The target is a DUF2007 domain-containing protein from Flavobacterium: MRYAISYDSVQEFVLEHDLKENNIIVLHPHDYDVVAAEFADENNITIYRSFQILGISVVEDTADEVKKNHISVMELAAS

The starting binder is an antibody Fv: VH: QVQLVQSGAEVKKPGASVKVSCKASGYNFLRTALHWVRQAPGQGLEWMGRIIVMNAQTKYAPRLQDRVTMTRDTSTSTVYMELSSLRSEDTAVYYCARGLVLSGLDYWGQGTTVTVSS VL: DVVMTQSPLSLPVTLGQPASISCKSSQSLLDADGNNLLHWFQQRPGQSPRRLIYKASTRSSGVPDRFSGSGSGTDFTLKISRVEAEDVGVYYCMQSWDFLRTFGQGTRLEIK

Computed backbone of the complex, before any changes:
């Protein structure tokens, strides 16, 4: 069995890995939908573009590179 | 060094509420979670819930969800647990403890005895 | 809920002899990275619990090397190679796989 991706588990992941504002979380489309729905529900908002968890941007994997039940982290380069 | 210092013992009647505090020091208060765990006399440990300190988001044990509230005050580095509609079976020692998924509960407060008696 | 089952619940031991405590979960505690999300705590008489072992086998700072944790998935063991008088107390396992943390029932270790 694999660790389930949820709004709660992403929050603890951000803290556990000491993510900073130059990091981005990338999720499998299914996990993204779950996390986005839970985030919207818990915060009484509607998501129509993007959102942040503890200041970290969360985006959907569009390149089929992130497996379900996995969290991928990108680091933004200065440009 | 990490310290979690809890408020003093409480004696309550059934139907009242209790609010226990946990003051943290020696680490970055915002970058972790605080949990509440209780232990009835002669019994094991029961997890009650936790608060993500940075955004105040909570998760509670389903058995207690309708009666427990956890809050925090970042200016005093303090977390609070309030339990309402007290019953005699809520008599326990209440602990705060720090931790995340990988660490378990790495530091514990000294405990706060709450006695509920008619 | 993830159910944690400890055995034995009572463990009388002779000083200097080994002790072994079992903890079994109702589901696997492995995460996607291969960590076992199982932790061990000691509660001495009249004291708060303290963490002994985290992630099944990593000893906390200041915990004597006579304490060791092993196991994976659903079956875990805490071992004390030579029991000392200060080891008297109740030992608990806890899982952090789920947001709803759950403890085993506890194992009371006593010197006989």
């Amino acid at each position: 069995m694999r660790y389930a991706i949820s709004y709660d588990s992403v929050q603890e992941f951000v803290l556990e890995h000491d993510l900073k504002e130059n990091n981005i979380i990338v999720l499998h489309p299914h996990d993204y939908d779950v996390v986005a729905a839970e985030f919207a529900d818990e915060n009484n908002i509607t998501i129509y573009r993007s959102f942040q968890i503890l200041g970290i941007s969360v985006v959907e994997d569009t390149a089929d590179e992130v497996k379900k039940n996995h969290i991928s982290v990108m680091e933004l380069a200065a440009s | 060094q990490v310290q979690l210092v809890q408020s003093g013992a409480e004696v309550k009647k059934p139907g009242a509420s209790v609010k226990v505090s946990c003051k943290a020091s020696g680490y970055n208060f915002l970058r972790t979670a605080l949990h509440w765990v209780r232990q009835a006399p002669g019994q094991g440990l029961e997890w009650m819930g936790r608060i993500i300190v940075m955004n105040a988001q909570t998760k509670y044990a389903p058995r207690l969800q309708d009666r427990v509230t956890m809050t925090r005050d970042t200016s005093t580095s303090t977390v609070y647990m309030e339990l309402s509609s007290l019953r005699s079976e809520d008599t326990a020692v209440y602990y705060c403890a720090r931790g995340l998924v990988l660490s378990g509960l790495d530091y514990w407060g000294q405990g706060t005895t709450v006695t509920v008696s008619s | 809920d993830v159910v944690m089952t400890q055995s034995p619940l009572s463990l009388p031991v002779t000083l200097g002899q080994p002790a072994s405590i079992s903890c079994k979960s109702s589901q696997s505690l492995l995460d996607a990275d291969g960590n076992n999300l199982l932790h061990w705590f000691q509660q001495r008489p009249g004291q708060s619990p303290r963490r002994l072992i985290y992630k099944a086998s990593t000893r906390s700072s200041g915990v004597p090397d006579r304490f060791s944790g092993s196991g994976s998935g659903t079956d875990f063991t805490l071992k004390i190679s030579r029991v000392e008088a200060e080891d008297v107390g109740v030992y608990y396992c806890m899982q952090s796989w789920d947001f709803l943390r759950t403890f085993g029932q506890g194992t009371r270790l006593e010197i006989k």

The site centres on an acidic target helix carrying Asp8, Gln11, Glu12, Leu15 and Glu16, with Arg2, Tyr3, Glu42 and Leu54 around it. Antibody residues are marked heavy or light and numbered sequentially along each chain. All structures and binding effects here are computed, not measured.

The first mutant, light leucine 37 to methionine, is predicted to be neutral. Either side chain in this CDR-L1 position rests against target Tyr3, so the starting design remains the running best.

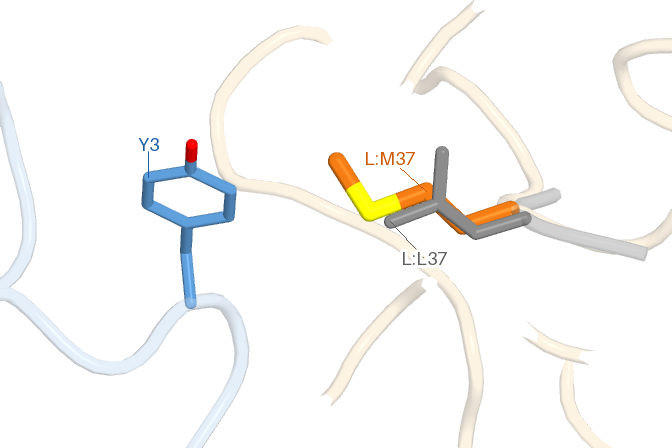
Light leucine 37 to methionine beside target Tyr3, with the old side chain gray, the new one orange and the target blue. The close-ups each come from a single predicted structure, whose polar contacts are dashed; the description keeps to bonds found in a majority of the models.

Light phenylalanine 99 to methionine, in CDR-L3, is predicted to be beneficial and is carried forward. The ring has no lasting target contact, whereas methionine lies against target Asp8, Ser9 and Glu12, perhaps because a flexible chain can follow the helix surface. The backbone of heavy Ser103 also gains a hydrogen bond to target Glu16.

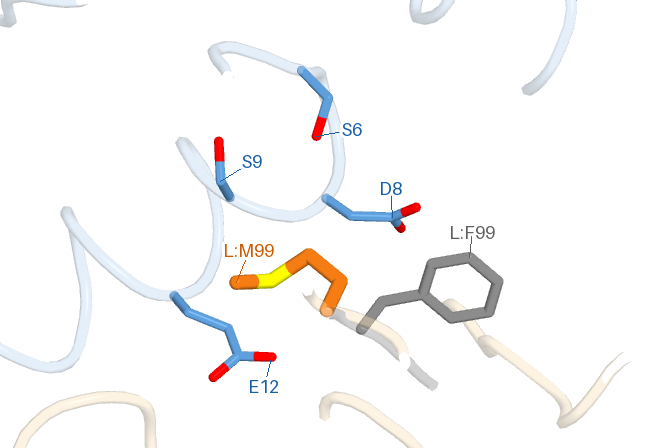
Light phenylalanine 99 to methionine, with target Ser6, Asp8, Ser9 and Glu12.

In the same loop, light arginine 101 to leucine is predicted to be deleterious. Leucine cannot replace the salt bridge to target Glu12, and heavy Arg50 loses its own bridge to that residue. This carboxylate seems to need positive partners.

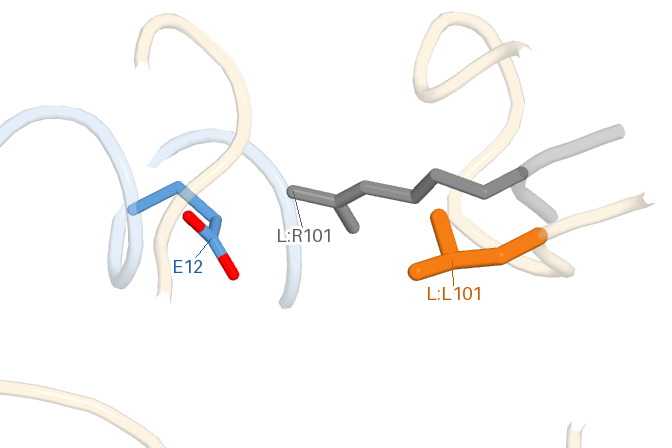
Light arginine 101 to leucine beside target Glu12.

Pairing heavy valine 101 to aspartate with heavy leucine 102 to isoleucine, both in CDR-H3, is predicted to be deleterious. Aspartate brings a negative charge close to target Glu12, and heavy residues 101 to 103 lose their backbone hydrogen bonds to target Glu16. Repulsion is a plausible cause, though neither mutation is tested alone.

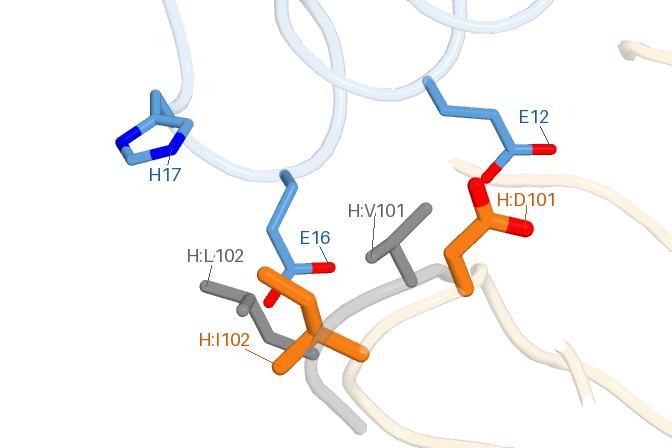
Heavy valine 101 to aspartate and leucine 102 to isoleucine, with target Glu12, Glu16 and His17.

Heavy threonine 32 to serine (CDR-H1) plus light tryptophan 97 to phenylalanine (CDR-L3) is predicted to be beneficial, and both join the running best. Serine, like threonine, only grazes target Leu15. Phenylalanine gives up tryptophan's hydrogen bond to the target Arg2 backbone and, in this model, its packing against target Arg2 and Tyr3. The contacts do not explain the gain.

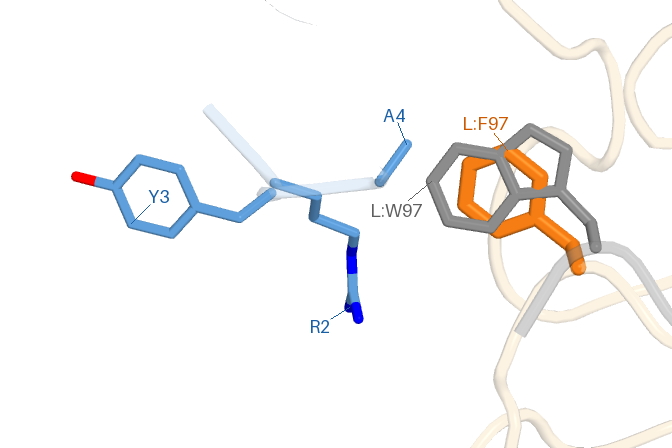
Light tryptophan 97 to phenylalanine, with target Arg2, Tyr3 and Ala4.

Heavy leucine 102 to tryptophan is predicted to be deleterious. The backbone hydrogen bond and packing with target Glu16 persist, and the indole also reaches target His17. No lost contact accounts for the result, so touching more surface is no guarantee of improvement.

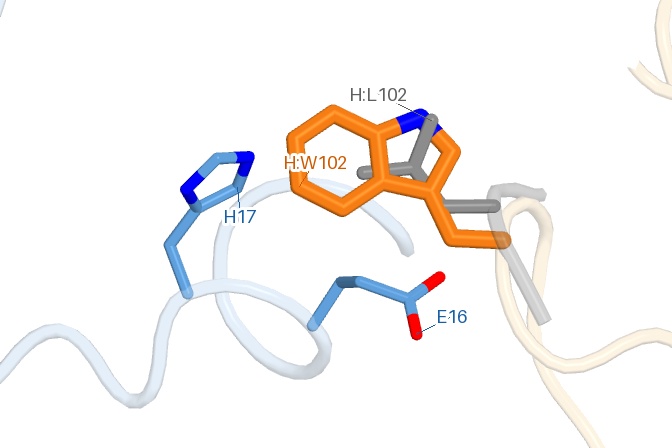
Heavy leucine 102 to tryptophan beside target Glu16 and His17.

In CDR-H2, heavy glutamine 57 to tyrosine is predicted to be beneficial and is kept. Glutamine leans only on target Tyr7, while tyrosine also covers target Asp8, Gln11 and Glu42. The broad ring probably fits this patch well enough to outweigh the loss of heavy Lys59's salt bridge to target Asp8.

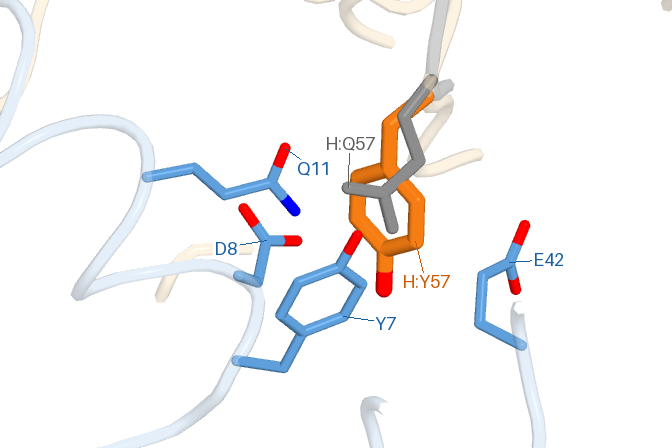
Heavy glutamine 57 to tyrosine, with target Tyr7, Asp8, Gln11 and Glu42.

For heavy arginine 31 to leucine, in CDR-H1, the predicted effect is neutral, so arginine stays. It forms a salt bridge with target Asp18, hydrogen-bonds to the target Val14 backbone and touches target Leu15, which leucine merely brushes. Those polar contacts may barely repay the cost of shedding water.

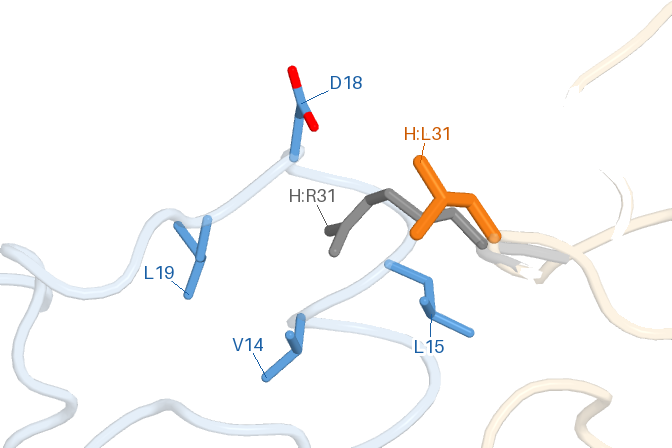
Heavy arginine 31 to leucine, with target Val14, Leu15, Asp18 and Leu19.

Heavy leucine 100 to alanine is predicted to be strongly deleterious. This CDR-H3 leucine spans target Glu12, Leu15 and Glu16, whereas alanine hardly reaches even the last of them. The missing carbons probably leave a gap in the middle of the interface.

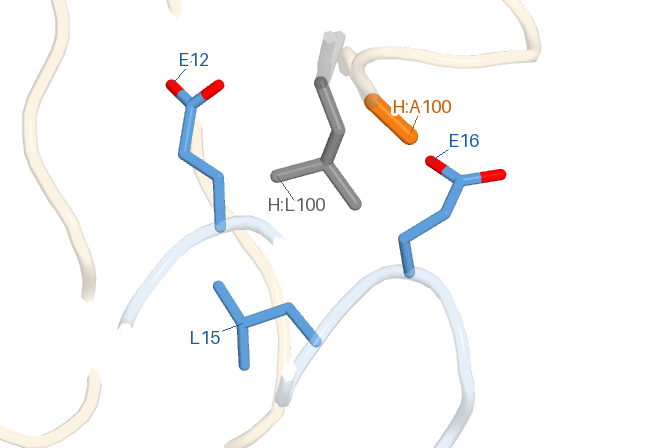
Heavy leucine 100 to alanine, with target Glu12, Leu15 and Glu16.

The next mutant combines heavy arginine 31 to proline with light arginine 101 to isoleucine and is predicted to be strongly deleterious. The salt bridges to target Asp18 and Glu12, respectively, disappear, and heavy Leu100 no longer presses on target Glu12. The earlier leucine mutants point to the light arginine as the costlier loss, although proline may also strain CDR-H1.

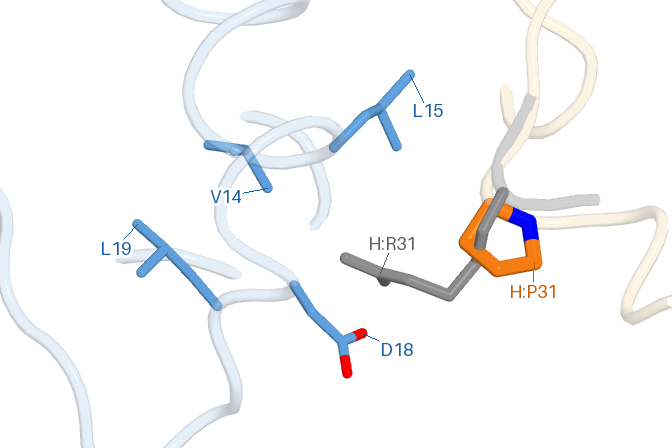
Heavy arginine 31 to proline, with target Val14, Leu15, Asp18 and Leu19.

Heavy arginine 50 to tyrosine with heavy tyrosine 57 to histidine, both in CDR-H2, is predicted to be strongly deleterious. Histidine keeps the old ring's neighbours and adds hydrogen bonds to target Asp8, Gln11 and Glu42. Heavy Tyr50, however, only rests on target Glu12, where arginine bridges both that residue and target Asp8. Lost charge pairing is the likelier cause, but it is not isolated.

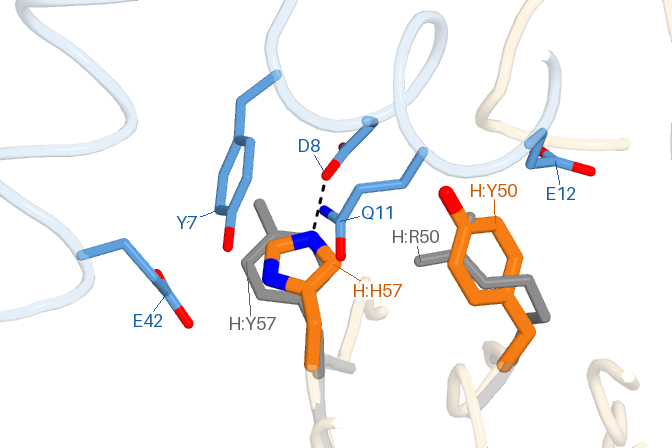
Heavy arginine 50 to tyrosine and tyrosine 57 to histidine, with target Tyr7, Asp8, Gln11, Glu12 and Glu42.

Nearby, heavy lysine 59 to arginine is predicted to be neutral and is not kept. Lysine now scarcely meets target Asp8, while arginine packs against it and forms a salt bridge. With heavy Arg50 already pairing that carboxylate, another partner may add little.

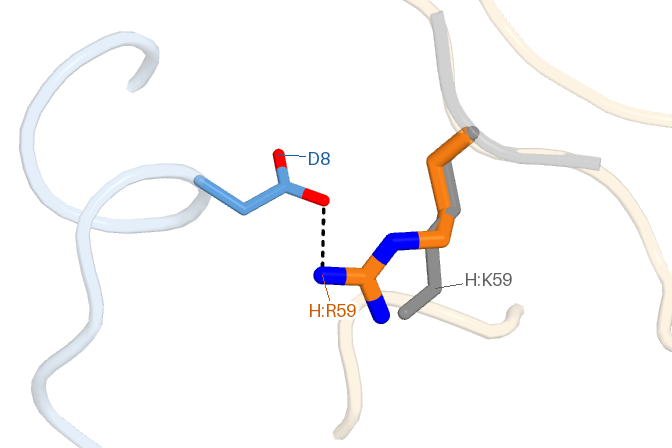
Heavy lysine 59 to arginine beside target Asp8.

Together, heavy isoleucine 52 to glycine (CDR-H2) and light aspartate 33 to leucine (CDR-L1) are predicted to be strongly deleterious. In the running best, the isoleucine sits against target Gln11 and the aspartate skims target His70. The mutant cannot be placed reliably on the target, so its contacts offer no explanation.

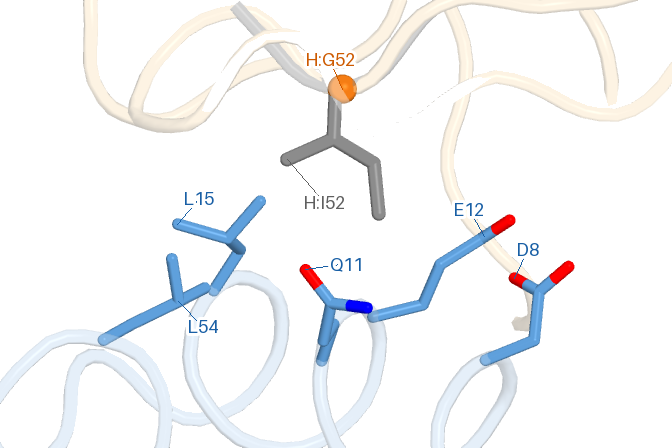
Heavy isoleucine 52 to glycine, overlaid on the earlier design's pose, with target Asp8, Gln11, Glu12, Leu15 and Leu54.

Changing light aspartate 98 to isoleucine in CDR-L3 is predicted to be deleterious. The salt bridge to target Arg2 goes with nothing in its place, and light Met99 loses touch with target Ser9. An acid appears to suit this basic spot on a mostly acidic site.

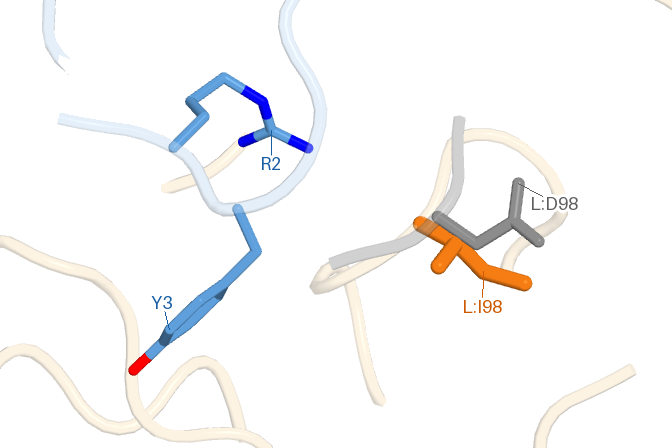
Light aspartate 98 to isoleucine beside target Arg2 and Tyr3.

For heavy leucine 100 to asparagine plus heavy leucine 102 to glutamine, the predicted effect is strongly deleterious. Both new residues touch target Glu16, and glutamine hydrogen-bonds to it, but asparagine abandons target Glu12 and Leu15. Heavy Val101 also loses its backbone bond to target Glu16. This fits the alanine result at heavy position 100, though glutamine may share the cost.

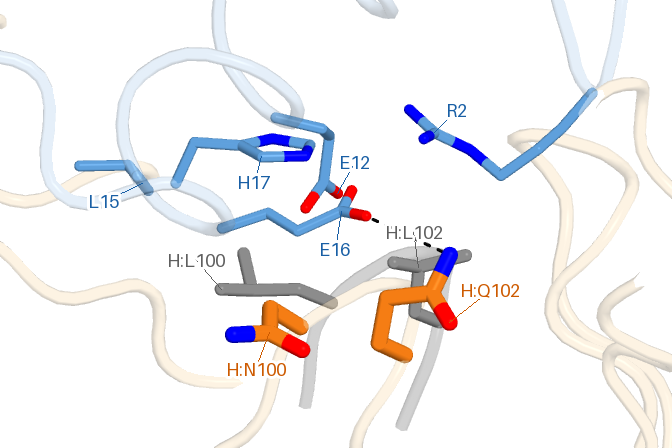
Heavy leucine 100 to asparagine and leucine 102 to glutamine, with target Glu12, Leu15, Glu16 and His17.

Light alanine 32 to glycine (CDR-L1) with light arginine 101 to leucine is predicted to be strongly deleterious. Alanine's contact with target Asn69 vanishes along with arginine's bridge to target Glu12. The drop exceeds that of the arginine mutation alone, but the running best has changed since, so glycine need not be the reason.

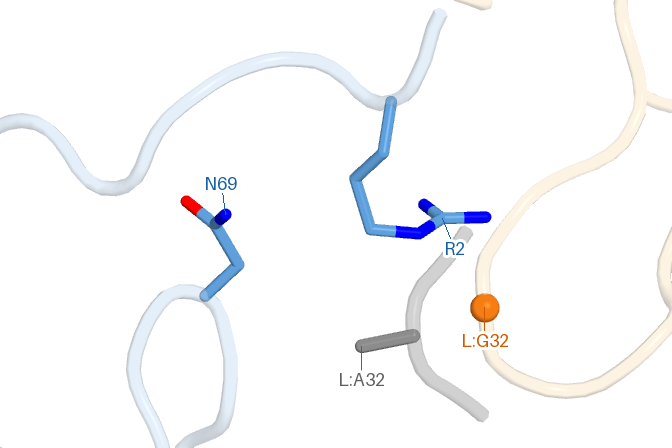
Light alanine 32 to glycine, with target Arg2 and Asn69.

Heavy asparagine 55 to proline (CDR-H2) with heavy valine 101 to isoleucine is predicted to be strongly deleterious. Isoleucine preserves valine's contacts and adds target Ser9. Proline loses the hydrogen bond to target Gln11, and both it and heavy Met54 stop packing against target Leu54. That implicates proline, without proving it.

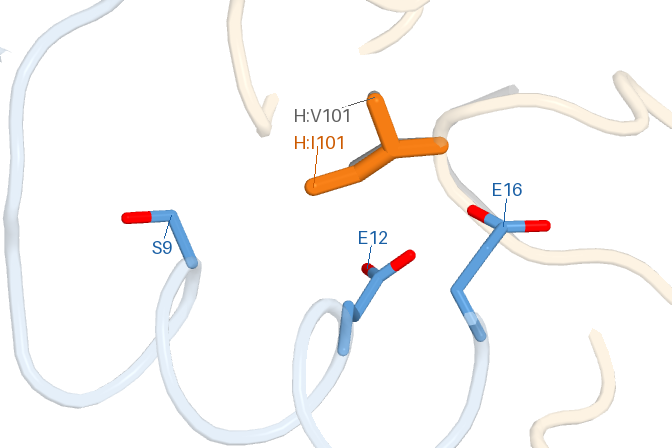
Heavy valine 101 to isoleucine, with target Ser9, Glu12 and Glu16.

The best design overall carries heavy Ser32 and Tyr57 with light Phe97 and Met99: VH: QVQLVQSGAEVKKPGASVKVSCKASGYNFLRSALHWVRQAPGQGLEWMGRIIVMNAYTKYAPRLQDRVTMTRDTSTSTVYMELSSLRSEDTAVYYCARGLVLSGLDYWGQGTTVTVSS VL: DVVMTQSPLSLPVTLGQPASISCKSSQSLLDADGNNLLHWFQQRPGQSPRRLIYKASTRSSGVPDRFSGSGSGTDFTLKISRVEAEDVGVYYCMQSFDMLRTFGQGTRLEIK

It is predicted to be far better than the start, with moderate confidence in the modelled interface. In this complex, light Phe97 does rest against target Tyr3.

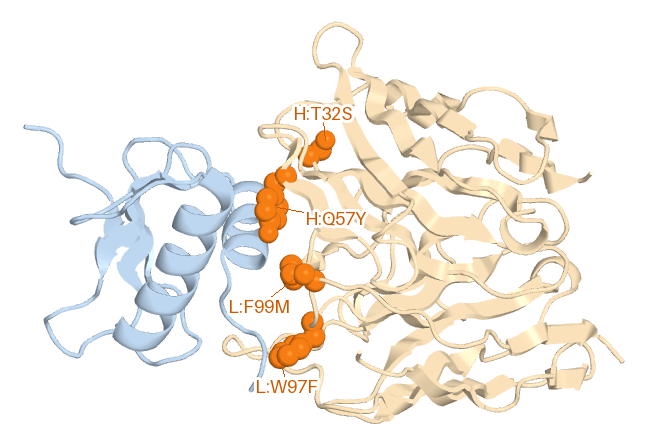
The final complex, with the target pale blue, the binder pale orange and side chains that differ from the start as orange spheres.

The predictions favor a binder that meets the acidic helix with well-placed positive charge: light Arg101 at target Glu12 and, on less direct evidence, heavy Arg50 at target Asp8 and Glu12. Target Arg2 prefers an acid opposite it, supplied by light Asp98. Other charges matter less, since removing one at heavy 31 or swapping lysine for arginine at heavy 59 changes little.

For packing, they favor a leucine-sized hydrophobe at heavy 100, tyrosine at heavy 57 and flexible methionine at light 99, with heavy Val101 and Leu102 presenting their backbone to the target glutamates. They disfavor shrinking heavy 100, placing tryptophan at heavy 102 and neutralizing light 98 or 101. The double mutants more tentatively warn against an acid at heavy 101, glycine at heavy 52 and proline at heavy 55.